User: The target is a cyclophilin-like domain-containing protein: MKKYIKISGKEKEWIGTALNVSPSMVDFALHFDAKRGNSDLAKRIRKLALHRGGVLMNELPAFETIHNTAAGEMVQPFENGTKLVLVWATGSLKIFNKKGELCRDIHINTIEELTNAQCFAASL

The starting design is a 67-residue minibinder: MKEVLEEVKELLRQKRELQAFGKLAEAAKKEEPDLKIERTKSGGFDFGKYSVLFYEAREIVEEEENQ

Here is the predicted structure of the unmutated complex.
């Protein structure tokens, strides 16, 4: 599984300045580089990135979304047992863990927000 | 589909990207009930030829807003 932390270029530059590390070192840390992304420094970079609004992206398995056109919903089961339900018209998004417990109940407006929620659901 | 694409563009002009995507996806499923809409490894969606329609609509609206 390939994972990385998605963050803006502006925040990447800020992290490099704040921790006094090269842009390359930040990239190795954010992409979990096998050789250079396992140091204590790389872990500090990732922790800071997540605190600054970075989103842990996983390489997601291919999966089909289920579209209940009568209800105006997208339902998306994940391999880890979580389920995401989105109402298109309102942007209401709910994520349930494998036990069926509600873990997220948010309102979204953009495809990027949907992608971030899907990555969260996949990472549980 | 032409009427749906005009509605999609109008929603995009209103900054309602999610609703615009949902409207196109809904229309695509009605046109092709067996259509699979899948999440790509890069985080996007693949719903066949309809993916091109969505991105083209978004480009048109973005060009209008840059005028």
């Amino acid at each position: 599984m390939k994972k990385y932390i998605k963050i803006s270029g502006k925040e990447k530059e800020w992290i490099g300045t704040a921790l006094n590390v090269s842009p390359s070192m930040v990239d190795f840390a954010l992409h979990f580089d096998a050789k250079r992304g396992n140091s204590d420094l790389a872990k500090r970079i990732r922790k800071l990135a997540l605190h600054r609004g970075g989103v842990l992206m996983n390489e997601l398995p291919a999966f089909e979304t289920i579209h209940n056109t009568a209800a105006g919903e997208m339902v998306q089961p994940f391999e880890n047992g979580t389920k995401l339900v989105l109402v298109w018209a309102t942007g209401s998004l709910k994520i349930f863990n494998k036990k069926g417990e509600l873990c997220r109940d948010i309102h979204i407006n953009t495809i990027e927000e949907l992608t971030n929620a899907q990555c969260f659901a996949a990472s549980l | 589909m032409k009427e749906v694409l005009e509605e999609v563009k109008e929603l995009l002009r209103q900054k309602r990207e999610l609703q615009a995507f949902g409207k196109l996806a809904e229309a695509a499923k009605k046109e092709e009930p067996d259509l699979k809409i899948e999440r790509t490894k890069s985080g996007g969606f693949d719903f066949g030829k309809y993916s091109v329609l969505f991105y083209e609509a978004r480009e048109i609206v973005e060009e209008e807003e840059n005028q």

Where do they meet?

Advisor: The binder's second helix lays L18 and F21 on a hydrophobic target patch around W88 and I111, flanked by its own E17 and Q19. Further along, binder I37 meets target H67, binder R39 reaches target L60 and Q118, and binder F45 rests on target M74 and L114. All structures and binding effects here are computed, and none of these binders has been made or measured.

User: What does F21I do?

Advisor: Binder F21 lies against target W88 and I111. The variant is predicted to bind better and becomes the parent, the design that further mutations build on. I21 keeps both partners, and binder L18 gains contact with target I111. The smaller, branched side chain may let the helix settle more snugly.

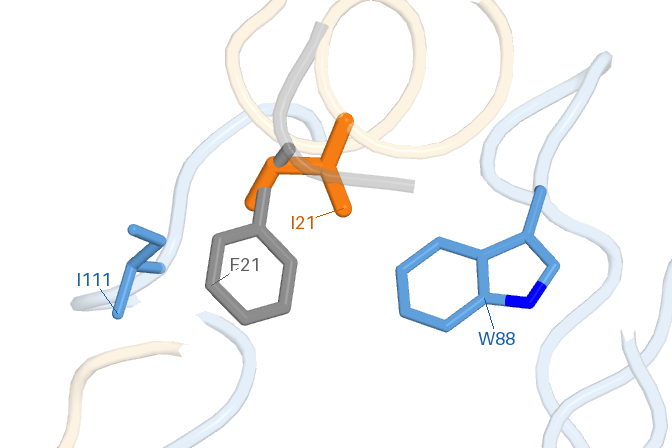
F21I beside target W88 and I111, with the old side chain gray, the new one orange and target residues blue. Each close-up shows one of several predicted models, with close polar atoms joined by dashes; the description keeps to bonds found in a majority of the models.

User: What about L18F, I21F and D34K together?

Advisor: Binder L18 nestles among target W88, I108 to I111 and L114, with I21 alongside, while the binder's loop residue D34 has no lasting contact. Predicted binding is far worse, so the parent stays. No reliable placement emerges. Two aromatic rings may overcrowd the patch, though the mutations cannot be separated here.

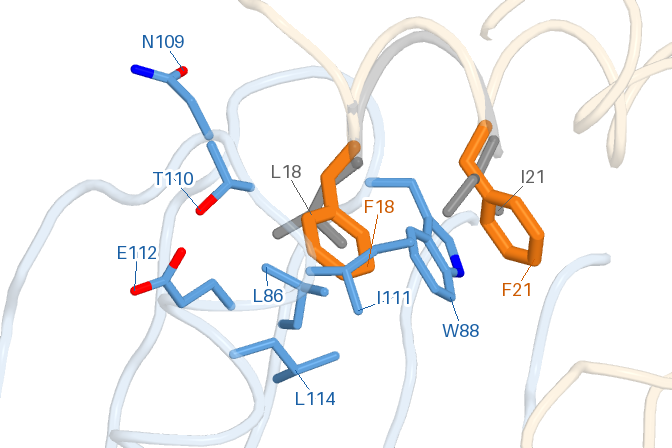
L18F and I21F laid onto the parent's pose, near target W88, I111 and L114.

User: And G22A with K29L?

Advisor: On the second helix, binder G22 grazes target W88 and binder K29 grazes target T69. This pair is predicted to bind worse and is dropped. Its position on the target is uncertain. The added methyl might crowd target W88, but K29L could also be responsible.

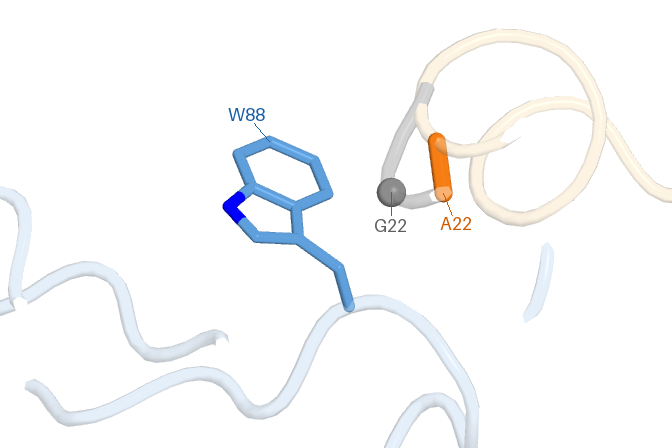
G22A next to target W88.

User: How does L18G fare alone?

Advisor: Besides filling the hydrophobic patch, binder L18 forms a backbone hydrogen bond with target N109. With glycine, the design is predicted to bind far worse, so leucine stays. The binder has no dependable pose, probably because glycine removes the nonpolar anchor and loosens the helix.

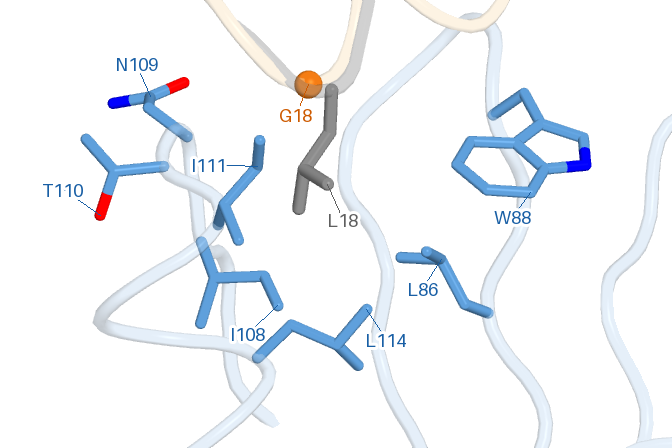
L18G overlaid on the parent's pose, among target W88, I108, N109 and L114.

User: What happens with R16K, E17Q and L18M?

Advisor: Just ahead of L18, binder R16 brushes target N109, and binder E17 hydrogen-bonds to the backbone of target N109 and I111. The prediction is far worse binding, and the parent stands. No clear complex forms in the model. These are conservative substitutions, which suggests that this segment needs a precise shape or charge somewhere.

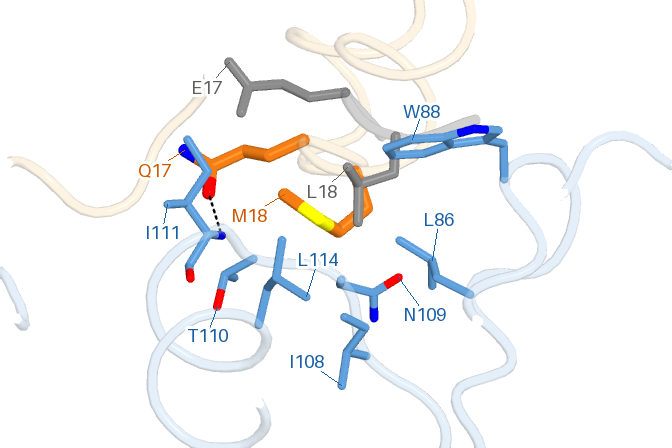
L18M and E17Q with target W88, N109, T110 and I111.

User: And R16T, K29Y and F45M?

Advisor: Binder R16 and K29 only skim the target, whereas F45, on the binder's second strand, presses against target W88, I111 and L114. This set is predicted to bind far worse and is discarded. Its pose is unresolved. Losing the ring's broad surface is a plausible cause, though F45M is not isolated.

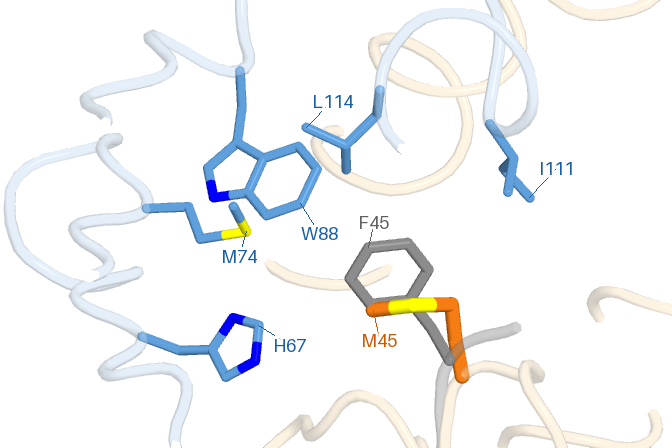
F45M laid onto the parent's pose, near target M74, W88, I111 and L114.

User: What do A25L, E32D and K41R give?

Advisor: Binder A25, in the second helix, and E32, in a loop, have no regular partners, and the loop residue K41 just reaches target L60. Together the mutations are predicted to bind better, making this the parent. Binder L25 now leans on target W88, and binder R41 forms a salt bridge with target E59. Binder I37 and R39 gain packing on target W88 and L60 respectively, while binder Q19 trades a hydrogen bond to target N109 for one to the A89 backbone. Both fuller cover of the tryptophan and the charge pair may contribute.

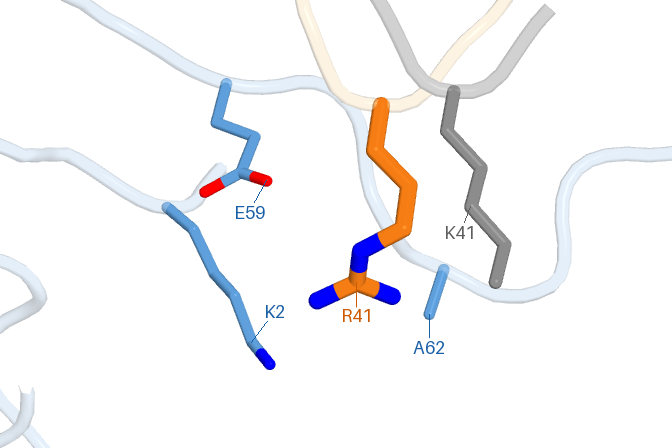
K41R with target K2, E59 and A62.

User: What about K29Q by itself?

Advisor: Binder K29 lightly touches target N68 and T69. Predicted binding is about the same, so the parent is retained. Q29 finds no steady partner, suggesting that those glancing contacts add little.

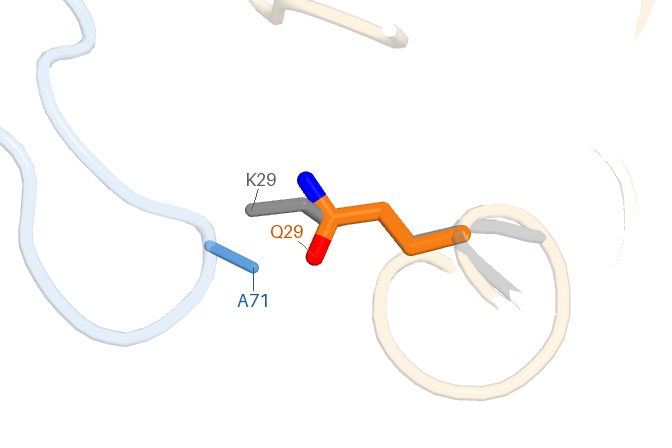
K29Q near target A71, with the parent laid onto the new pose.

User: And L18F, I21F and R41K?

Advisor: Binder L18 and I21 share target W88 and I111, and binder R41 pairs with target E59. The variant is predicted to bind far worse and is set aside. It cannot be placed with confidence. Both variants with these two phenylalanines fare alike, which fits crowding at the patch.

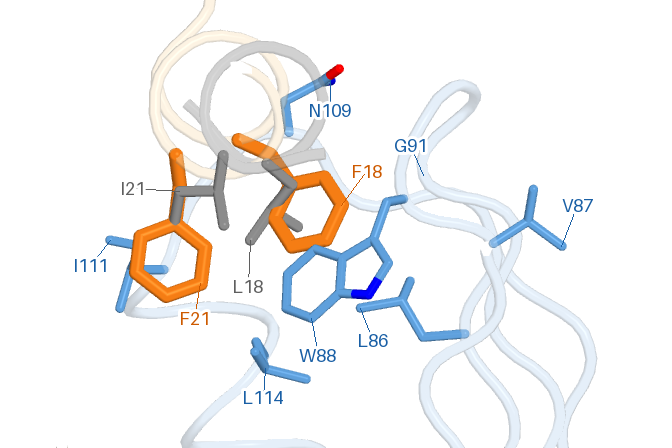
L18F and I21F with target L86, W88, I111 and L114.

User: How about A28G with K29Q?

Advisor: Binder A28, in the second helix, has no consistent contact, and K29 sits at the edge of target N68 and T69. Better binding is predicted, and both mutations carry forward. Q29 brushes target N68, and binder Q19 gains a hydrogen bond to the backbone of target T90. Since K29Q alone is neutral, A28G or the combination seems responsible, though the local contacts do not show why.

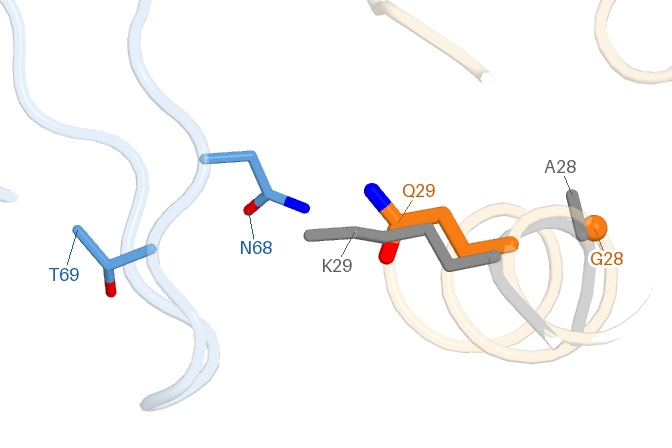
K29Q and A28G beside target N68 and T69.

User: What comes of G44E and D46R?

Advisor: Neither G44 nor D46, on the binder's second strand, steadily touches the target. The variant is predicted to bind better and takes over as parent. The new residues have no regular target partners either, while binder Q19 loses its bond to target T90 and binder F45 leaves target W88. The contacts do not explain the gain.

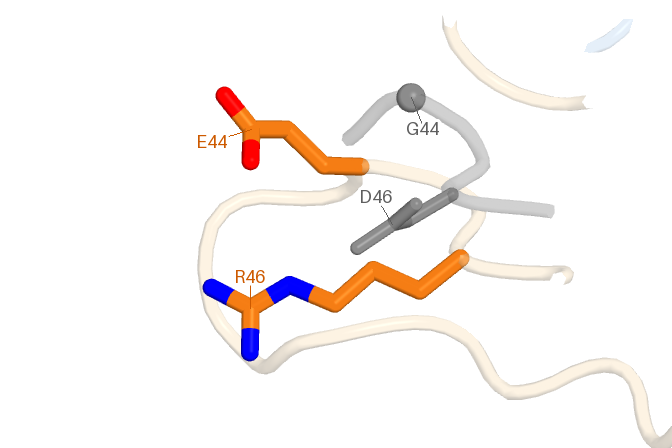
G44E and D46R, with no target residue close enough to be drawn.

User: And K30A with R41K?

Advisor: Binder K30, in the second helix, has no stable target contact, while R41 holds the salt bridge to target E59. Predicted binding is essentially unchanged, and so the parent remains. K41 loses the bridge and merely grazes target L60, and A30 gains no partner. The bridge therefore looks dispensable, unless K30A offsets its loss.

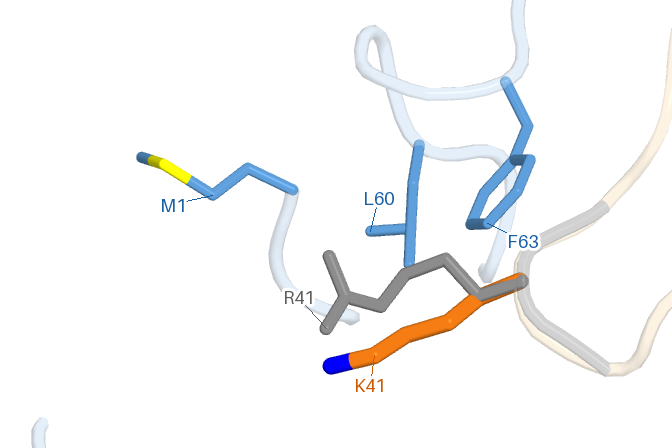
R41K near target M1, L60 and F63, with the parent laid onto the new pose.

User: What do L25H and R41M do?

Advisor: Binder L25 rests on target H67 and W88, and binder R41 pairs with target E59. This variant is predicted to bind far worse and is not kept. The pose shifts, H25 has no lasting contact, and M41 makes a backbone hydrogen bond with target L60. Since losing the bridge is tolerated with K30A and R41K, polar histidine replacing leucine is the likelier cause, although methionine may matter too.

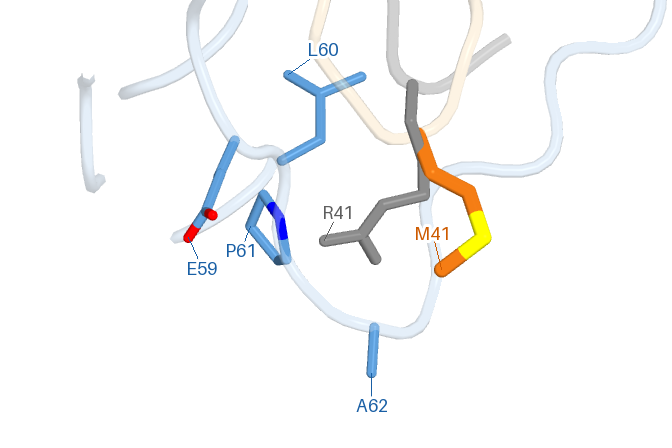
R41M with target E59, L60, P61 and A62.

User: What about L18K and T40I?

Advisor: Binder L18 fills the patch lined by target L86, W88 and L114, while T40, on the binder's first strand, skims target L60. Far worse binding is predicted, leaving the parent in place. The model settles on no trustworthy pose. Burying a charge among nonpolar residues is probably costly, though T40I may contribute.

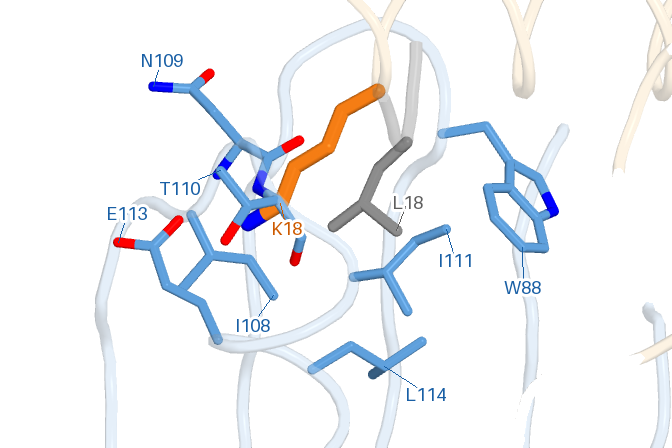
L18K overlaid on the parent's pose, among target W88, I108, I111 and L114.

User: And I21F with R41K?

Advisor: Binder I21 contacts target W88 and I111, and binder R41 bridges to target E59. The pair is predicted to bind far worse and is dropped. F21 keeps the same partners, but K41 hardly reaches target E59. Binder I37 loses target W88, while binder R39 gains packing on target T115. The earlier F21I gain and the neutral variant containing R41K point to phenylalanine's bulk as the likely cause.

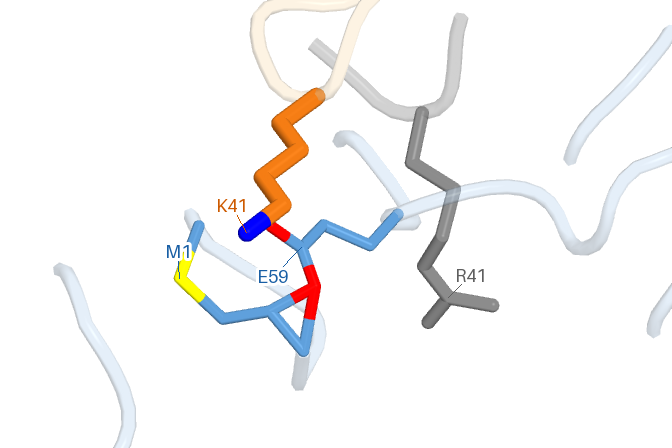
R41K near target M1 and E59, with the parent laid onto the new pose.

User: How do E17F, Q19I and I21Y fare?

Advisor: Binder E17 hydrogen-bonds to the backbone of target N109 and I111, binder Q19 lies on target A89, and binder I21 meets target W88 and I111. The variant is predicted to bind far worse, so the parent holds. No convincing arrangement is found. Lost polar groups and another large ring at position 21 are both possible reasons.

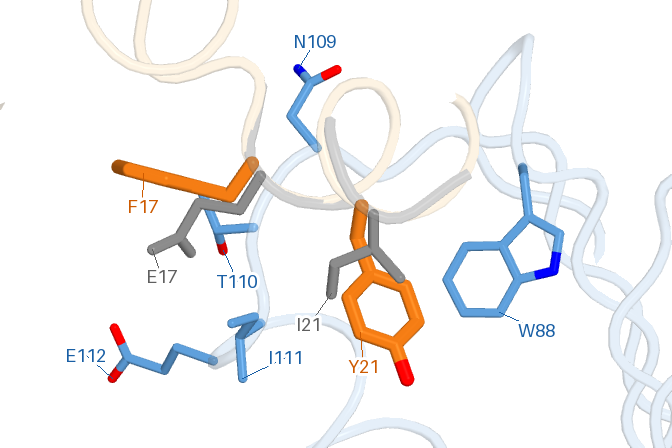
E17F and I21Y laid onto the parent's pose, near target W88, N109, T110 and I111.

User: Which design comes out best overall?

Advisor: The one carrying F21I, A25L, A28G, K29Q, E32D, K41R, G44E and D46R, which is predicted to bind far better than the start, with a confidently modelled interface.

Its sequence is: MKEVLEEVKELLRQKRELQAIGKLLEAGQKEDPDLKIERTRSGEFRFGKYSVLFYEAREIVEEEENQ

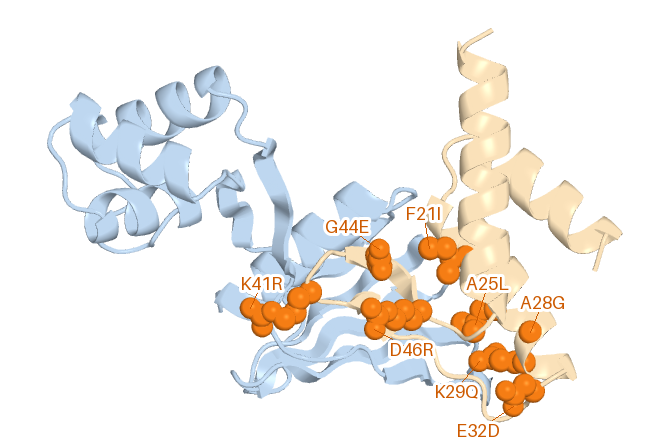
The final complex, with the target pale blue, the binder pale orange and side chains that differ from the start as orange spheres.

User: So what does this target want from a binder?

Advisor: The predictions favor close-fitting hydrophobic cover for target W88, I111 and L114. On the binder, that means leucine at 18, isoleucine at 21 and probably leucine at 25, supported by I37, F45 and F54. Polar contacts surround this core: binder E17 and L18 bond to the backbone of target N109, binder Q29 to target H67, and binder R39 to target T115 and Q118. Binder R41 pairs with target E59, though that bridge appears optional. Binder G28, E44 and R46 accompany predicted gains without steady target contacts.

The predictions argue most directly against glycine at binder position 18 and phenylalanine at 21. Other replacements for L18, tyrosine at 21, histidine at 25 and changes to E17, G22 or F45 also look unfavorable, but that evidence comes only from combined mutations.